Student: The target is the addiction module toxin RelE, from unclassified Deltaproteobacteria: MTPLPYELLFKPSFFKDLKRLPKEIRDRLTLVFENIRRDPFAVAAKRLVGYTDLYRYRLGDYRLVYYVKRNERKIMILLIAHRKEVYRFLIKGGL

The starting minibinder is: HEEEEEEEEEEEEEEELIEKQLEEILDGAKNFFPKKMKYAEVSSRSRKGNYLTITAKSKKGYRLIVRFRKKNGKYEAEYFKIEKAQ

Predicted structure:
Amino acid sequence: MTPLPYELLFKPSFFKDLKRLPKEIRDRLTLVFENIRRDPFAVAAKRLVGYTDLYRYRLGDYRLVYYVKRNERKIMILLIAHRKEVYRFLIKGGL
Amino acid sequence: HEEEEEEEEEEEEEEELIEKQLEEILDGAKNFFPKKMKYAEVSSRSRKGNYLTITAKSKKGYRLIVRFRKKNGKYEAEYFKIEKAQ
């Protein structure tokens, strides 16, 4: 049985996050999104402690944070930020 | 009375806010996913209840779909997606 890929939805501010990234990280994102939609729980992803269905995907020194709606088979891409800044966004945004 | 003029001004402000948000997202899609979205143009617009959906199609067979939700009297973009149109 081959599971259907998840549908990716993006927060409206996502492209503002992209502007802050090194080009090499931006260039890798297409493959990352295909990996995540096929298996949002892959080795590079870790569930964030204290949250149900909130994950981070490791991409060099950066982290892509997303929320999984398993019942709807949807993934909401929330942000991408440097690993040192992700903690600040989680505390500030109440994530 | 001035109610009709006030309603027209509110509709113009609403449309300007929607267009500003859409322009930012569409421009981002064109700039960051050019193989899929270069030259994308708005192709449809649908309003149902508190939701507004705007679709832009590219000549590469892809579409951007932006979903707005009316909150506190104004439409705010809730999410977007990029997918193959066929």
């Amino acid at each position: 049985m081959t599971p259907l890929p998840y549908e990716l939805l993006f927060k409206p501010s996502f492209f503002k996050d992209l502007k802050r990234l090194p080009k090499e990280i931006r260039d890798r994102l297409t493959l990352v999104f295909e990996n995540i939609r096929r298996d949002p729980f892959a080795v590079a992803a870790k569930r964030l402690v204290g949250y149900t269905d909130l994950y981070r995907y490791r991409l060099g020194d950066y982290r892509l944070v997303y929320y999984v709606k398993r019942n709807e088979r949807k993934i909401m891409i929330l942000l991408i930020a440097h690993r040192k800044e992700v903690y600040r966004f989680l505390i500030k945004g109440g994530l | 009375h001035e109610e009709e003029e006030e309603e027209e001004e509110e509709e113009e402000e609403e449309e300007e806010l929607i267009e500003k948000q859409l322009e930012e997202i569409l421009d981002g899609a064109k700039n960051f996913f050019p193989k899929k979205m270069k030259y994308a143009e708005v192709s449809s617009r649908s309003r149902k209840g508190n939701y507004l959906t705007i679709t832009a199609k590219s000549k590469k067979g892809y579409r951007l779909i932006v979903r707005f939700r009316k909150k506190n009297g104004k439409y705010e973009a809730e999410y977007f997606k990029i997918e193959k149109a066929q």

Every structure and effect here comes from computational prediction, not measurement.

What would you expect Phe32→Trp to do to binding? This binder helix residue rests against the target's Phe15, Leu18, Lys19 and Arg26.

Tutor: Probably nothing, the prediction says, so the starting design stays. Tryptophan meets the same residues, suggesting there is room for a larger ring.

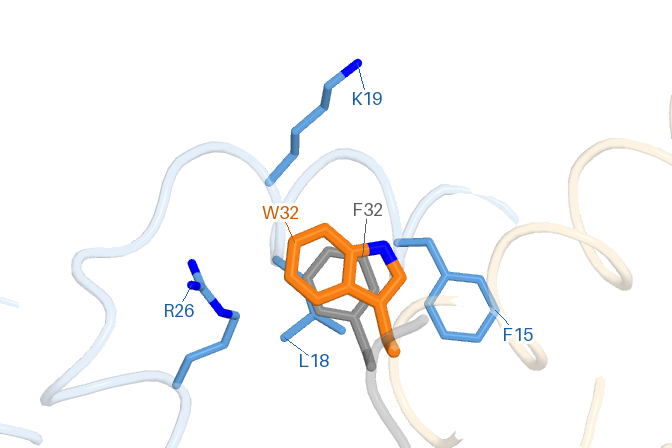
Phe32→Trp, with the old side chain gray, the new one orange, and target Phe15, Leu18, Lys19 and Arg26 blue. In every panel, a dashed line is a polar contact in that particular model; the text follows the consensus of the predictions, so the two can differ.

Student: How would Gly28→Ser + Phe32→Leu + Phe80→Leu change engagement? Gly28 grazes target Phe15, which Phe32 also touches. Phe80, on a binder strand, forms a backbone hydrogen bond with target Phe10 and nestles among Phe10, Lys11, Pro12, Phe14 and Phe15.

Tutor: Predicted engagement weakens sharply, and the binder has no reliable placement. Losing two aromatic rings may be responsible, but this variant cannot separate the three mutations.

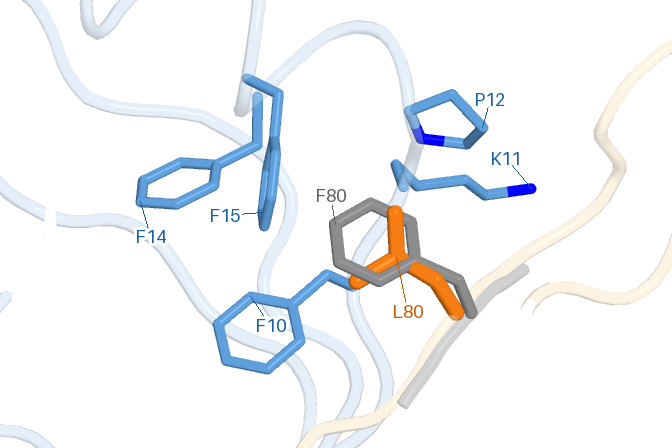
Phe80→Leu beside target Phe10, Lys11, Pro12, Phe14 and Phe15.

Student: With Phe32→Tyr, back at target Phe15, Leu18, Lys19 and Arg26, is binding tightened or loosened?

Tutor: Seemingly neither, as modelled, so phenylalanine stays. Tyrosine keeps those contacts except Lys19, and its hydroxyl apparently adds little.

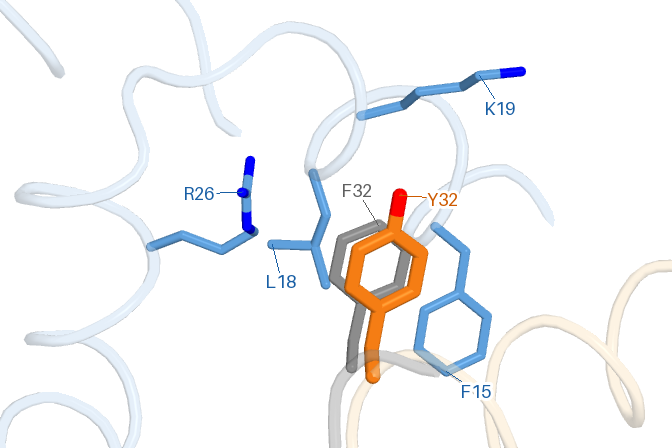
Phe32→Tyr beside target Phe15, Leu18, Lys19 and Arg26.

Student: What do you expect from Phe80→Met alone, replacing the ring among the target's Phe10, Phe14 and Phe15?

Tutor: Much weaker predicted binding, with no dependable pose. Methionine is hydrophobic, but its flexible chain probably cannot fill this site as a flat ring does.

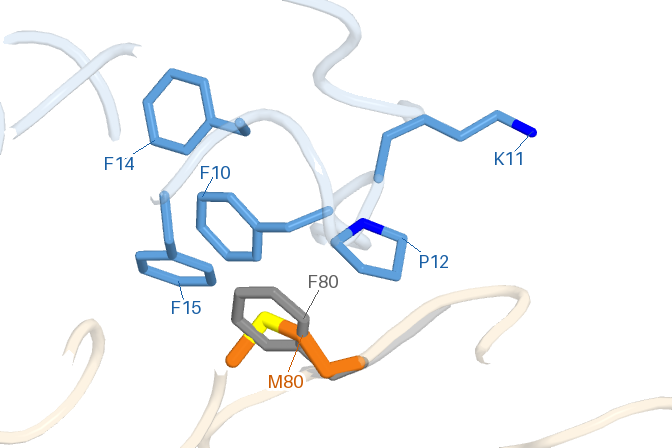
Phe80→Met beside target Phe10, Lys11, Pro12, Phe14 and Phe15.

Student: How would Ile25→Leu + Lys60→Met change engagement? Ile25, in the binder's helix, touches target Pro12, while Lys60 sits in a loop without lasting target contact.

Tutor: It strengthens computed engagement, making this the best design so far. Leu25 reaches target Phe15 as well as Pro12, while Met60 stays uninvolved. Branching farther from the backbone may improve leucine's fit, though neither mutation is tested alone.

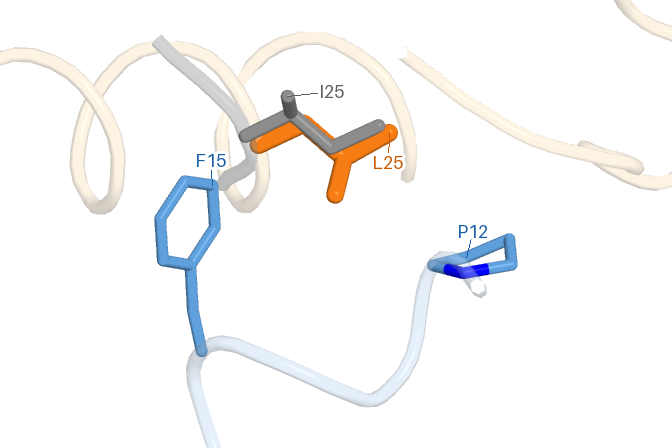
Ile25→Leu beside target Pro12 and Phe15.

Student: Does Arg63→Asp, at a binder strand position with no regular target partner, tighten or loosen binding?

Tutor: It tightens it in the prediction, and is carried forward. Asp63 has no partner either, so the contacts don't explain the gain.

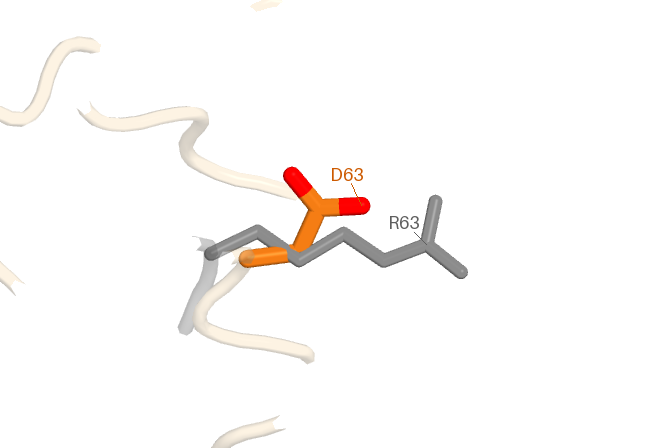
Arg63→Asp, with no target residue close enough to draw.

Student: What should Phe80→Gln do? The ring currently lies against target Phe10, Lys11, Pro12 and Phe15.

Tutor: It is expected to weaken binding greatly, and the binder's position becomes uncertain. A polar amide likely suits this hydrophobic patch poorly, even though glutamine's backbone could make the same hydrogen bond.

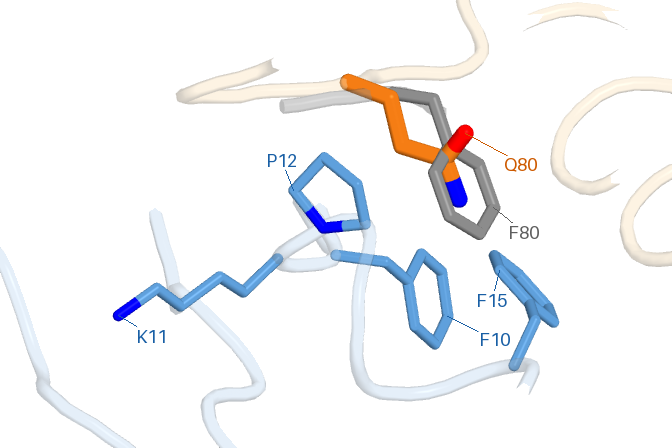
Phe80→Gln beside target Phe10, Lys11, Pro12 and Phe15.

Student: How would Ala29→Asp change engagement? This helix alanine sits against target Phe15.

Tutor: Modelled engagement falls steeply, leaving no trustworthy pose. Pressing a larger, charged group against that ring probably costs both space and hydration.

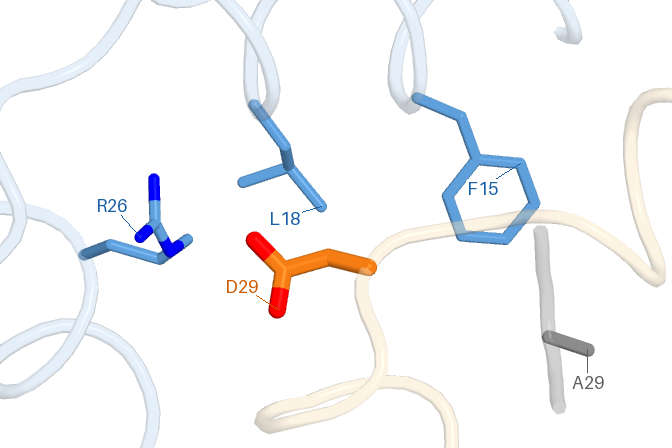
Ala29→Asp, laid onto the earlier design's pose, beside target Phe15, Leu18 and Arg26.

Student: With Tyr79→Glu, where the binder's strand covers target Leu9 and Met76, is binding tightened or loosened?

Tutor: Loosened a great deal, by the look of the prediction. Glutamate still touches both, but a carboxylate is presumably a poor substitute for a broad ring over nonpolar side chains.

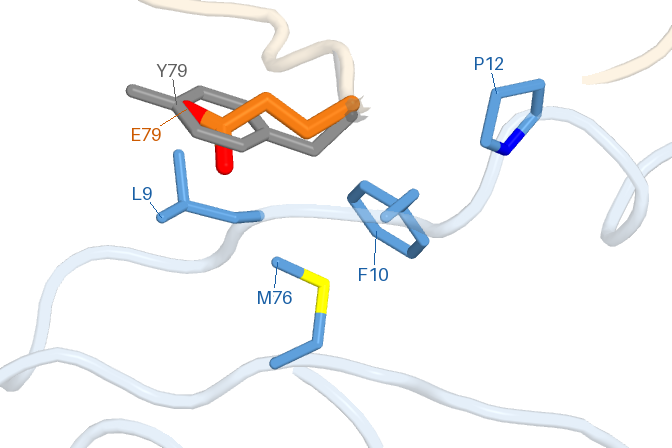
Tyr79→Glu beside target Leu9, Phe10, Pro12 and Met76.

Student: What would you expect from Glu10→Ile, in a binder loop with no consistent target contact?

Tutor: Stronger predicted binding, so it joins the best design so far. Ile10 makes no consistent contact either, leaving the reason unclear.

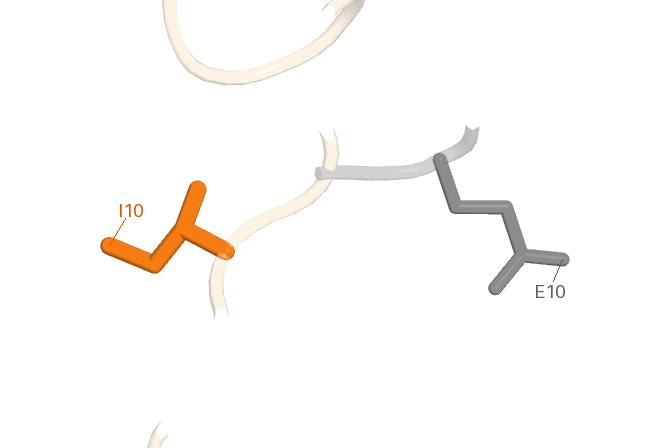
Glu10→Ile, with the old binder laid onto the new pose and no target residue near enough to draw.

Student: How would Leu25→Arg change engagement, given that leucine touches target Pro12 and Phe15?

Tutor: It weakens computed engagement. Arginine stays against Pro12 and hydrogen-bonds to its backbone, but loses Phe15. The new bond apparently doesn't repay the lost hydrophobic packing.

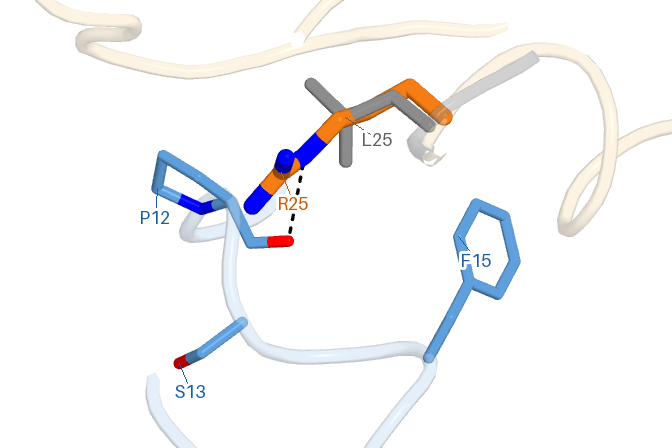
Leu25→Arg beside target Pro12, Ser13 and Phe15.

Student: Does Phe80→Ile + Lys81→Asn + Glu83→Asp tighten or loosen binding? Phe80 occupies its patch around target Phe10. Lys81 touches target Leu9 and forms a salt bridge with target Glu7, whose negative charge lies near the binder's Glu83.

Tutor: It loosens modelled binding markedly. Ile80 keeps the backbone bond but loses target Lys11, Asn81 trades the salt bridge for a hydrogen bond, and Asp83 has no stable contact. Binder Phe32 also shifts from target Phe15 to target Phe14 and Phe33. Losing the ring and charge pair may outweigh any relief from repulsion, though their shares are unknown.

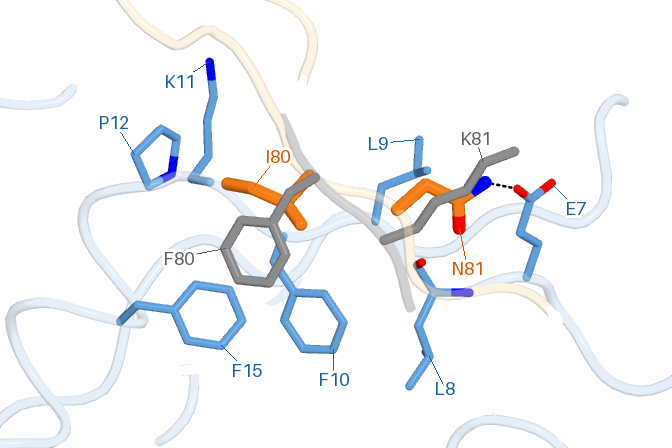
Phe80→Ile + Lys81→Asn beside target Glu7, Leu9, Phe10, Lys11, Pro12 and Phe15.

Student: What should Lys84→Pro do, farther along that strand, where lysine has no settled target contact?

Tutor: Probably nothing, going by the prediction, so it isn't kept. Proline makes no settled contact either. It often disrupts strands, but may be tolerated so near the chain's end.

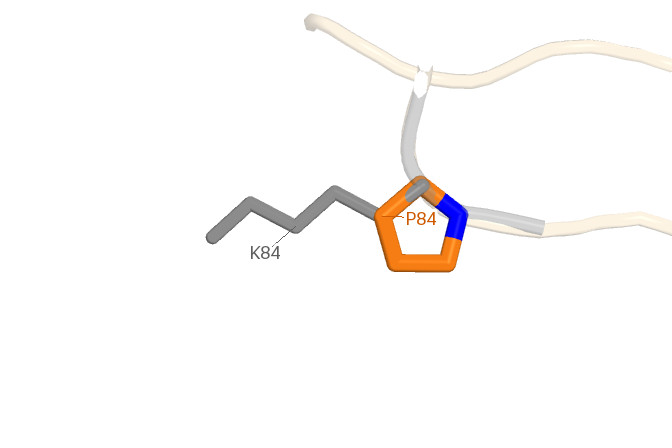
Lys84→Pro, with no target residue within drawing range.

Student: How would Phe32→Gly + Glu78→Leu change engagement? Phe32 now leans on target Phe15, Leu18 and Arg26, and Glu78 brushes target Lys11 and Pro12.

Tutor: Predicted engagement is far weaker. Gly32 only skims Leu18, and Leu78 only Pro12, although binder Phe33 gains target Phe10. Glycine removes a ring and can destabilize a helix, which makes it a plausible cause, but Leu78 may contribute.

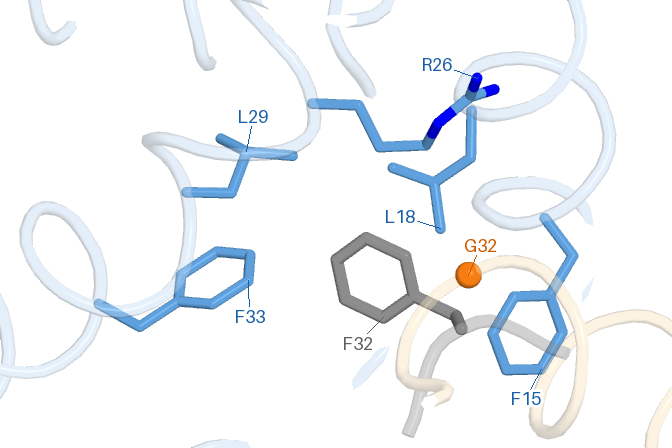
Phe32→Gly beside target Phe15, Leu18, Arg26, Leu29 and Phe33.

Student: With Leu25→Tyr, at the contact with target Pro12 and Phe15, is binding tightened or loosened?

Tutor: Greatly loosened, as computed. Tyrosine touches both residues, so contacts alone don't explain it. Together with arginine's result, it suggests that this spot dislikes bulk or polarity.

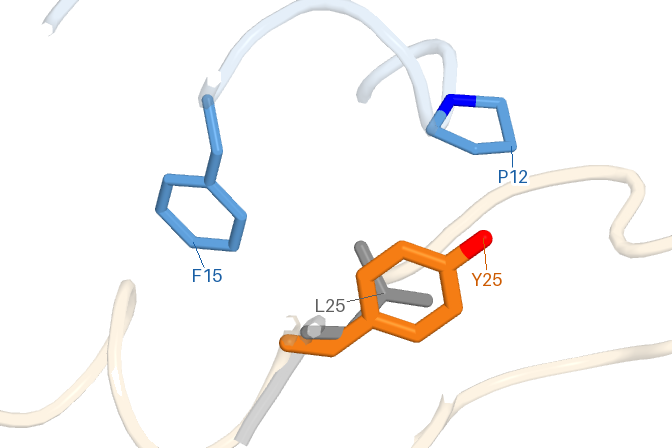
Leu25→Tyr beside target Pro12 and Phe15.

Student: What do you expect from His1→Asn + Phe32→Trp + Phe33→Leu? His1 has no lasting target contact. Phe32 meets target Phe15, Leu18 and Arg26, and the binder's Phe33, in the following loop, also meets Phe15.

Tutor: Binding is predicted to strengthen, and all three are kept. Trp32 now lies against target Phe10, Phe14, Phe15, Leu18 and Phe33. Leu33 just grazes target Thr30, and Asn1 stays uninvolved. Since tryptophan alone changed little in the starting design, a smaller neighbor may let it settle deeper, though Asn1 or the earlier mutations could also matter.

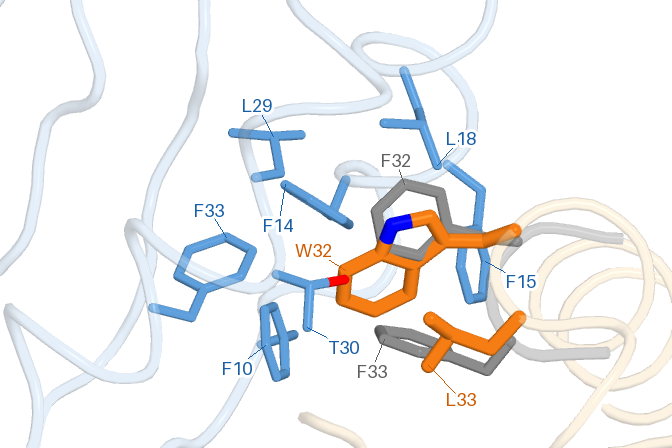
Phe32→Trp + Phe33→Leu beside target Phe10, Phe14, Phe15, Leu18, Thr30 and Phe33.

Student: How would Glu4→Val change engagement? This binder loop residue has no persistent target partner.

Tutor: Modelled engagement is about unchanged, so glutamate stays. Valine finds no partner either, which may be why.

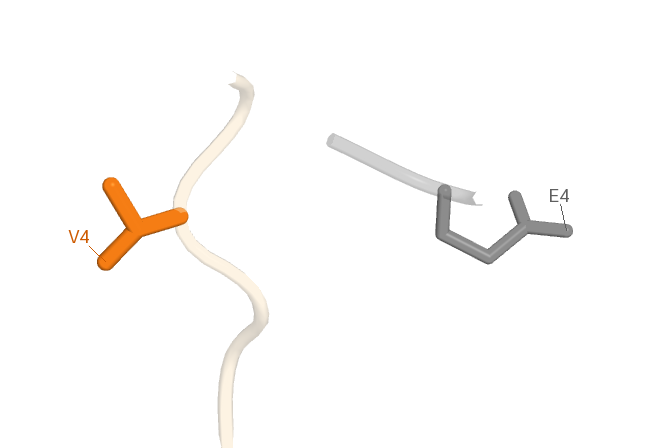
Glu4→Val, with the old binder laid onto the new pose and no target residue close enough to show.

Student: Which design is best overall?

Tutor: The one carrying His1→Asn + Glu10→Ile + Ile25→Leu + Phe32→Trp + Phe33→Leu + Lys60→Met + Arg63→Asp. Its interface is confidently modelled, and it is predicted to bind far better than the start.

Its sequence is: NEEEEEEEEIEEEEEELIEKQLEELLDGAKNWLPKKMKYAEVSSRSRKGNYLTITAKSKMGYDLIVRFRKKNGKYEAEYFKIEKAQ

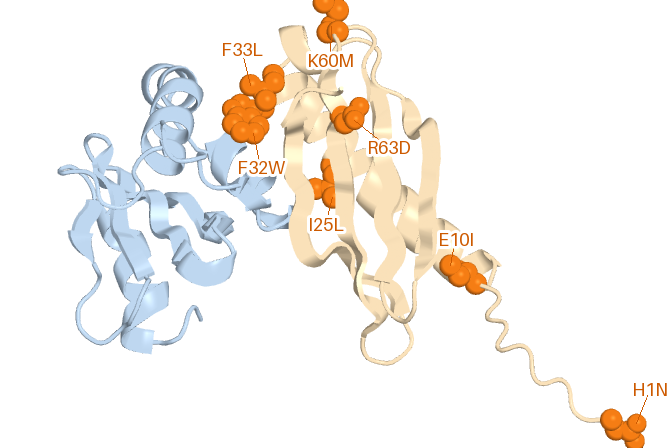
The final complex, with the target pale blue, the binder pale orange, and side chains that differ from the start as orange spheres.

Student: What does this target want from a binder?

Tutor: The predictions favor a strand and a helix that together cover the hydrophobic surface around target Phe10, Pro12, Phe14 and Phe15. On the binder's strand, they favor Phe80's ring and its backbone bond to target Phe10, with aromatic Tyr79 over target Leu9 and Met76. Ala77 against target Pro12 and positive Lys81 opposite target Glu7 complete that edge, though neither is tested alone.

On the helix, they favor a medium-sized nonpolar leucine at 25, small alanine at 29, and an aromatic ring at 32, with tryptophan beside Leu33 in the best design. They disfavor giving up the rings at 79, 80 and probably 32, placing a negative charge at 29, or putting long or bulky polar side chains at 25. Binder Asp63 and Ile10 are favored too, for reasons the interface doesn't reveal.